# Designing a Minibinder for Ribonuclease P Protein

The target is the ribonuclease P protein component from Bacteroidota.

Target sequence: MPQTFAKSERLCSKKILSELFKKGSTSVRTFYLFPFRMLYIPQSETNPDSETSPPAIVITVPKRIFKRAVDRNLIRRRVREAYRLNKDKLGPEKTPPAYIAFLYTAKQIISFEEIEKGMKLALKKM

Starting binder: PSPEEIERMRERFDFLREFYNVLADNFEAGGDPDDELAPFVTDEDLAEKREFLDEFERDLRAAEQ

A model of the two together, with the target as the first chain:
Amino acid sequence: MPQTFAKSERLCSKKILSELFKKGSTSVRTFYLFPFRMLYIPQSETNPDSETSPPAIVITVPKRIFKRAVDRNLIRRRVREAYRLNKDKLGPEKTPPAYIAFLYTAKQIISFEEIEKGMKLALKKM
Amino acid sequence: PSPEEIERMRERFDFLREFYNVLADNFEAGGDPDDELAPFVTDEDLAEKREFLDEFERDLRAAEQ
């Protein structure tokens, strides 16, 4: 897929940082479900003229624990794939979040099956 | 504030502190060019976020008194 995918991710990444550290926000939800700590931001916090779109996600992996870029990228690929396969669990009755931030909290690279188990539960809780 | 509100403040603060620490550690370790957040994590951004966290922590500690 072309680089247009990366441009929309950059716009969402900037917005996620500004929304996380926004004074007075009460709609941000945080929780922990192994292997993630995560935050999501509802659509209603975005520009009123924003078009309906699938949630944008960001995945942060600590370099202190995972010093090799190849290992961090493997984690990101597994998390993105688990998200892609299971994002329909958000359900048609719920307004999807605008942004989801995943912080990878496991101290080792865990299997795709374990990542997917956590992802399924996290998406249902959203 | 109610006990429930204080607990929500604590949970938000704990998440934001942990997230900030990872962003700051990654930045100090030379950044991560494959992290989509990296272009927006600068010295100035981290300083602003540190000040926000300090204010949030003061508010939380005051509410816990």
């Amino acid at each position: 897929m072309p680089q247009t995918f990366a441009k929309s991710e950059r716009l969402c990444s900037k917005k996620i940082l500004s929304e996380l550290f926004k004074k007075g926000s009460t709609s941000v939800r945080t929780f922990y479900l192994f292997p993630f700590r995560m935050l999501y931001i509802p659509q209603s916090e975005t520009n009123p003229d924003s078009e309906t779109s699938p949630p944008a996600i960001v995945i942060t992996v600590p370099k202190r624990i995972f010093k090799r870029a190849v290992d961090r990228n493997l984690i990101r690929r597994r998390v993105r794939e688990a998200y892609r396969l299971n994002k329909d669990k958000l359900g048609p009755e719920k307004t999807p979040p605008a942004y989801i931030a995943f912080l990878y909290t496991a101290k080792q690279i865990i299997s795709f099956e374990e990542i997917e188990k956590g992802m399924k539960l996290a998406l249902k809780k959203m | 504030p109610s006990p429930e509100e204080i607990e929500r403040m604590r949970e938000r603060f704990d998440f934001l502190r942990e997230f900030y620490n990872v962003l700051a550690d990654n930045f100090e370790a030379g950044g991560d060019p494959d992290d989509e957040l990296a272009p927006f994590v600068t010295d100035e951004d981290l300083a602003e976020k540190r000040e926000f966290l300090d204010e949030f922590e003061r508010d939380l500690r005051a509410a816990e008194q």

All structures and binding outcomes here are computed predictions, not measurements.

## Round 1: L16F and E36I

The L16F, E36I variant, modelled with the target, is seemingly a far weaker binder, so the starting design remains the incumbent. Originally, binder L16 in helix 1 rests against target L20 and F21, while binder E36 in the loop pairs with target R80 but lies near the like-charged E9. The variant cannot be placed reliably, so its contacts offer no explanation.

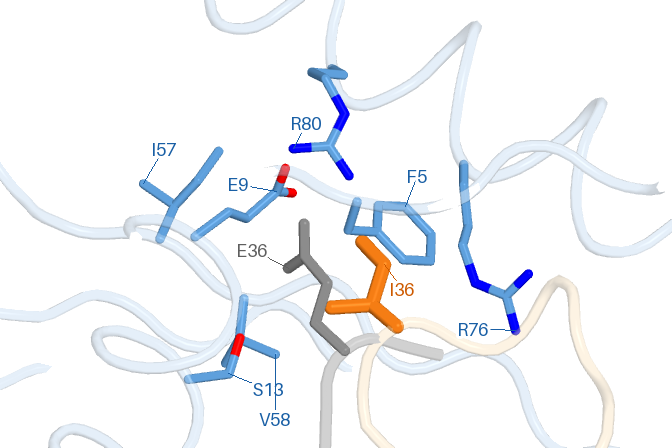
E36I amid target F5, E9, R76 and R80, with the old side chain gray, the new one orange and target residues blue. Throughout, dashed lines are the polar contacts of just the one model drawn; some don't hold up in repeat predictions, and the text doesn't count them.

## Round 2: E18W and D32R

The binder is changed by E18W and D32R, and predicted binding suffers. In helix 1, tryptophan still touches target R37 and L103 and reaches T105, but gives up the salt bridge to R37. In the loop, arginine loses aspartate's bridges to target R72 and R76, making only a backbone hydrogen bond to K63. Either loss of charge pairing could be responsible, and neither mutation is kept.

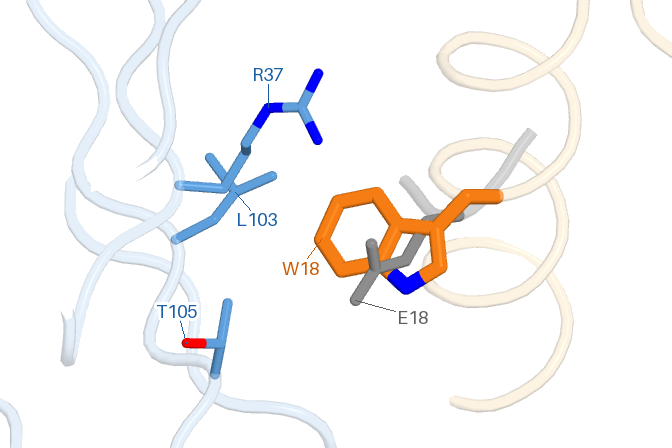
E18W beside target R37, L103 and T105.

## Round 3: E36P

E36P appears to improve modelled binding and joins the incumbent. Proline trades the salt bridge to target R80 for contact with target F5, and neighbouring binder D35 now pairs with target R76. Relief of repulsion from target E9, together with a stiffer loop, may explain the gain. Isoleucine also removes that charge in round 1, but L16F obscures its effect.

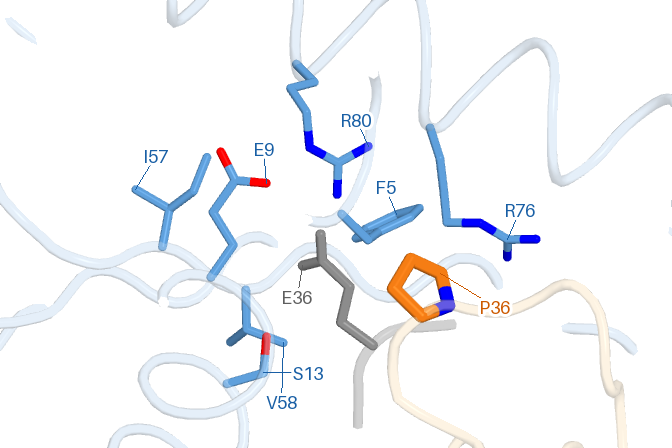
E36P amid target F5, E9, R76 and R80.

## Round 4: L37I and D45W

With L37I and D45W, the predicted hold on the target is tighter, and both are carried forward. Isoleucine in the loop meets target S13, L17 and V58, just as leucine does. In helix 2, D45 has no lasting contact, whereas W45 lies against target L17 and F21. Covering this hydrophobic patch is a plausible benefit, though neither mutation is tested alone.

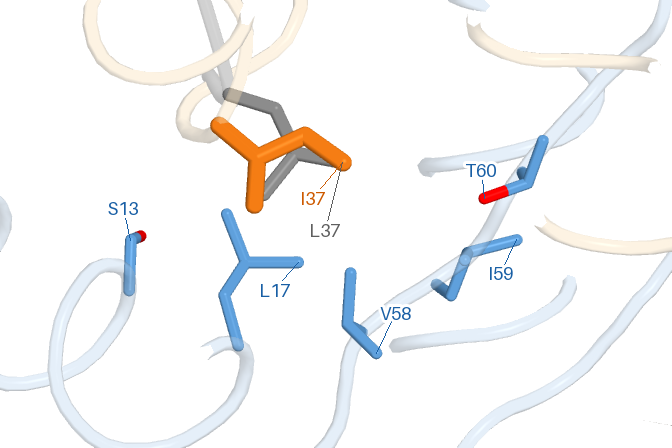
L37I beside target S13, L17 and V58.

## Round 5: E18M and F52R

For this binder, E18M with F52R is predicted to be roughly neutral, and the incumbent stays. Methionine touches target R37 without the salt bridge. In helix 2, binder F52 lies across target F21, K22 and K23, whereas arginine hydrogen-bonds to the backbone of F21. The new contacts may compensate for the old, or the mutations may offset each other.

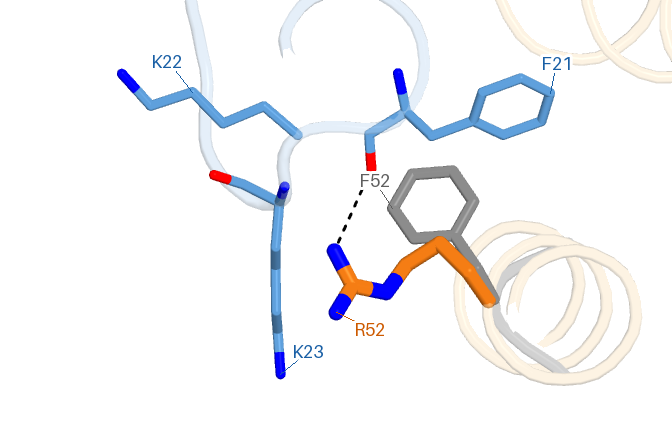
F52R beside target F21, K22 and K23.

## Round 6: I37V

The I37V variant binds about as well as the incumbent in the model, so I37 is retained. The shorter valine loses target S13 but still reaches L17 and V58, suggesting that the hydrophobic contacts suffice at this loop position.

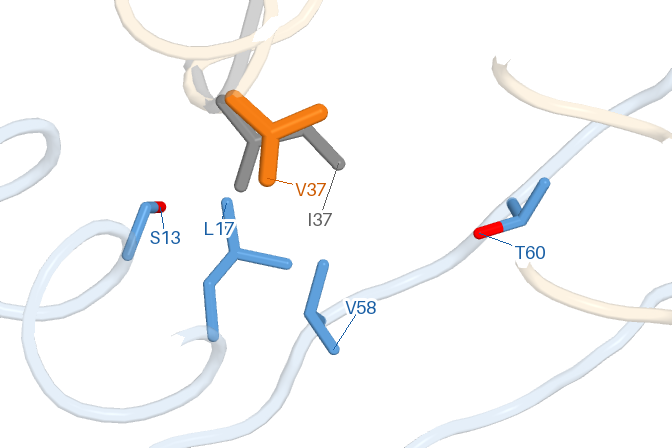
I37V beside target S13, L17, V58 and T60.

## Round 7: A29G and F56L

The binder receives A29G and F56L, and what follows is enhanced predicted binding, making this the incumbent. In the loop, glycine gives up alanine's packing and backbone hydrogen bond with target K63. Position 56 in helix 2 has no persistent target contact before or after. The contacts do not explain this gain.

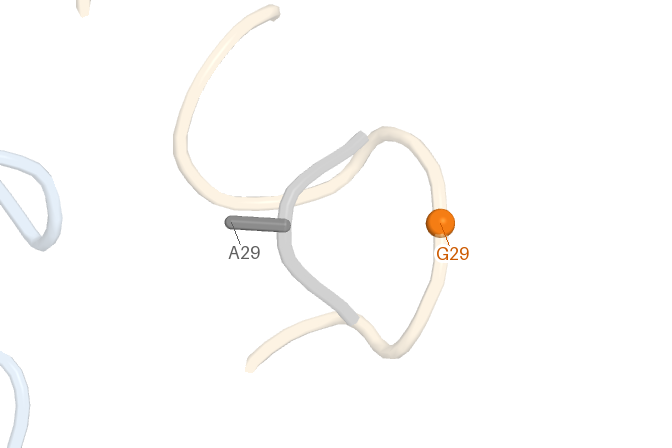
A29G, with the old binder laid onto the new pose and no target residue near enough to draw.

## Round 8: F15L

F15L appears to impair computed binding severely and is dropped. In helix 1, binder F15 spreads over the target's strand residues T30, R37, M38, L39 and A101. Leucine misses M38 and A101, and hydrogen bonds from binder R12 to target L20 and from binder G31 to target K63 disappear. The broad aromatic ring probably seats the helix on this sheet better than a smaller, branched side chain.

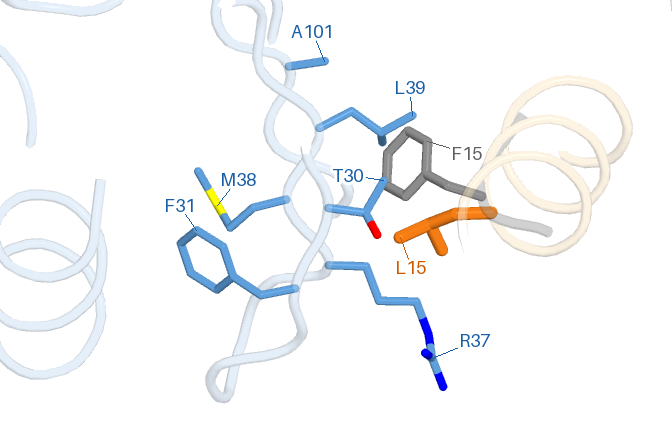
F15L against target T30, R37, M38, L39 and A101.

## Round 9: F19D and L23Y

The mutations are F19D and L23Y, both in helix 1. The expected hold is far looser, and the incumbent stands. Binder F19 nestles among target L20, F21, V58 and T60; aspartate instead pairs with target R37, and the binder adopts a different pose. Binder L23 only grazes target T60, while tyrosine contacts F21 and L103. A charge probably suits F19's largely nonpolar site poorly, although the bulkier tyrosine may also displace the helix.

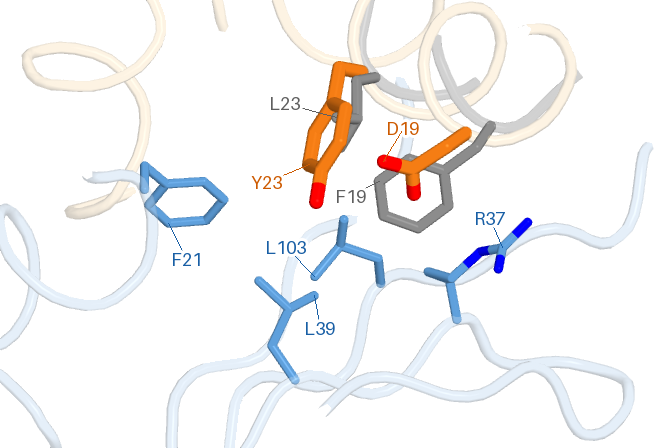
F19D and L23Y with target F21, R37, L39 and L103, the old binder laid onto the new pose.

## Round 10: F19T and D32W

For this binder, F19T with D32W greatly hinders predicted binding, and both are discarded. Threonine contacts target L39 in place of the ring's partners. Tryptophan leans on target K63 but cannot replace the salt bridges to R72 and R76. New bridges from binder D25 and D34 to target R64 and R72, respectively, seemingly fail to offset the combined loss.

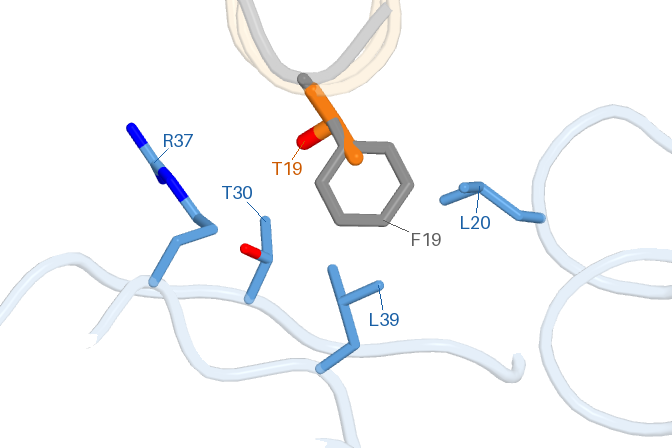
F19T with target L20, T30, R37 and L39, the old binder laid onto the new pose.

## Round 11: D34S

The D34S variant, modelled in the complex, seems little different as a binder and is not adopted. Serine preserves this loop position's hydrogen bond to target N73, suggesting that the negative charge is dispensable.

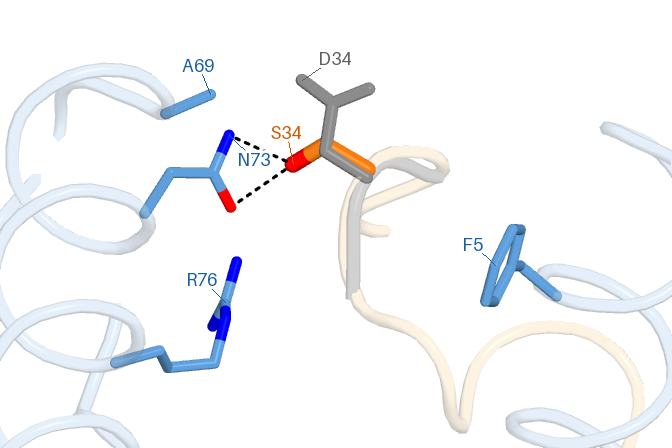
D34S near target F5, A69, N73 and R76.

## Round 12: D34G

The binder is changed by D34G, with essentially no net effect on predicted binding, so D34 stays. Glycine merely brushes target N73 and R76, but the backbone of binder P33 now hydrogen-bonds to N73. That bond may stand in for the one lost with aspartate.

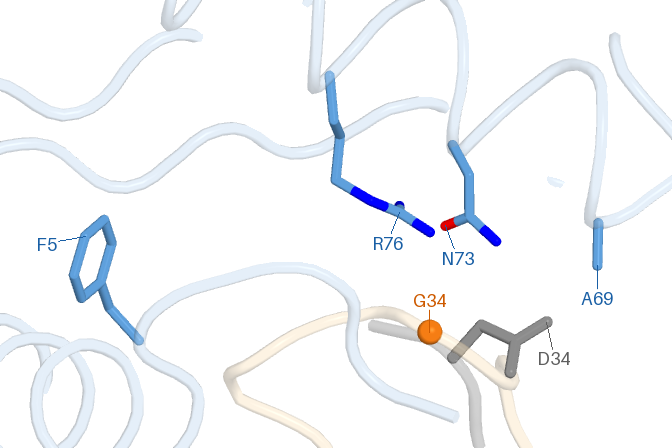
D34G near target F5, A69, N73 and R76.

## Round 13: N26L

N26L appears to weaken modelled binding sharply and is rejected. Binder N26 in helix 1 hydrogen-bonds to the backbone of target V61 and K63. Leucine's side chain cannot do so; it settles against target P62 and L103, and the pose shifts. The amide probably holds the helix in register with this target loop.

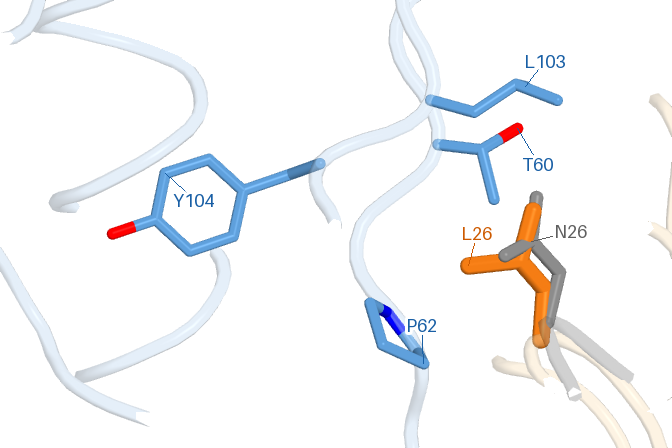
N26L with target T60, P62, L103 and Y104, the old binder laid onto the new pose.

## Round 14: E11F and F19Q

With E11F and F19Q in helix 1, the predicted hold is far looser, leaving the incumbent in place. Binder E11 scarcely reaches target T30, whereas F19 engages L20, F21, V58 and T60. The variant has no trustworthy placement from which to read contacts. Another polar replacement for F19 is the natural suspect, but E11F may contribute.

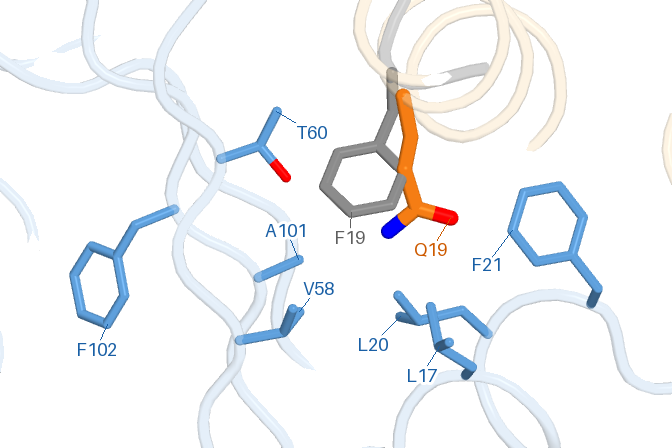
F19Q with target L20, F21, V58 and T60, the variant laid onto the earlier design's pose.

## Round 15: E18R and V22L

For this binder, E18R with V22L strongly hinders computed binding, and neither is kept. In the incumbent's helix 1, E18 pairs with target R37, and V22 fits against target T60, P62 and L103. Arginine could repel R37 and leucine could crowd its site, but without a dependable pose both ideas remain conjecture.

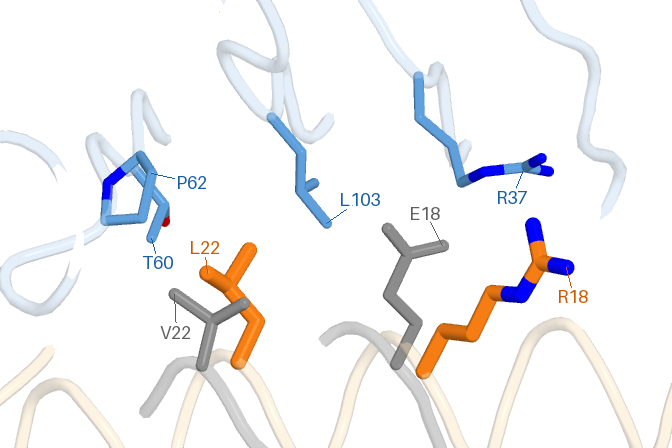
V22L and E18R with target R37, T60, P62 and L103.

## Round 16: L16Y

The L16Y variant is a far weaker binder in the model and is set aside. Tyrosine keeps leucine's contacts with target L20 and F21, adds V28 and L39, and hydrogen-bonds to the L20 backbone. Meanwhile, binder R12 loses its contact with target V28 and its hydrogen bonds to the L20 and K22 backbone. The ring may displace R12, and a poor fit for aromatic bulk would also agree with L16F in round 1.

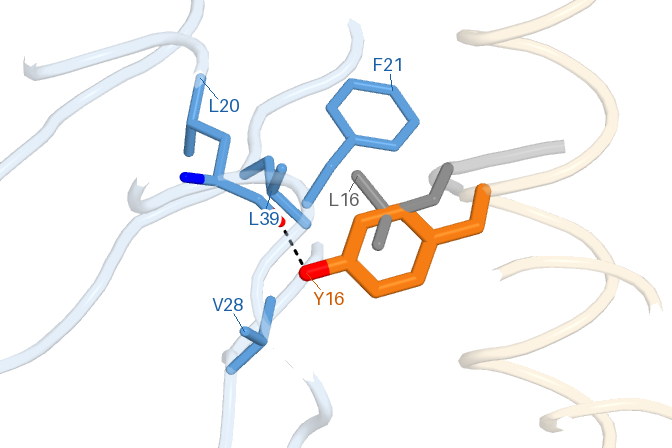
L16Y beside target L20, F21, V28 and L39.

## The resulting design

The best design, from round 7, carries A29G, E36P, L37I, D45W and F56L. It is predicted to bind far better than the start, with a confidently modelled interface.

Final binder: PSPEEIERMRERFDFLREFYNVLADNFEGGGDPDDPIAPFVTDEWLAEKREFLDELERDLRAAEQ

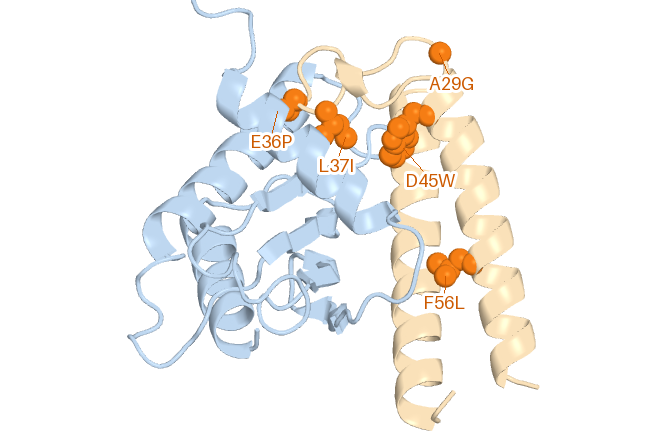
The final complex, with the target pale blue, the binder pale orange and side chains that differ from the start as orange spheres.

## What this target wants

The predictions favor a first helix with closely fitted hydrophobic side chains: aromatic F15 on the target's sheet and L16 beside target L20 and F21, followed by polar N26 to bond with the target backbone. Binder F19 and V22 also look important, as does acidic D32 facing target R72 and R76, although that evidence comes from paired mutations.

In the binder's loop, they favor proline at 36 and accept isoleucine or valine at 37, while 34 tolerates serine or glycine. In helix 2, W45 over target L17 and F21 belongs to a favorable pair with I37. G29 and L56 help together for reasons that remain unclear.

The predictions argue against leucine at binder positions 15 and 26, aromatic rings at 16 and, more tentatively, polar residues at 19 or positive charges at 18 and 32, which face the target's arginines.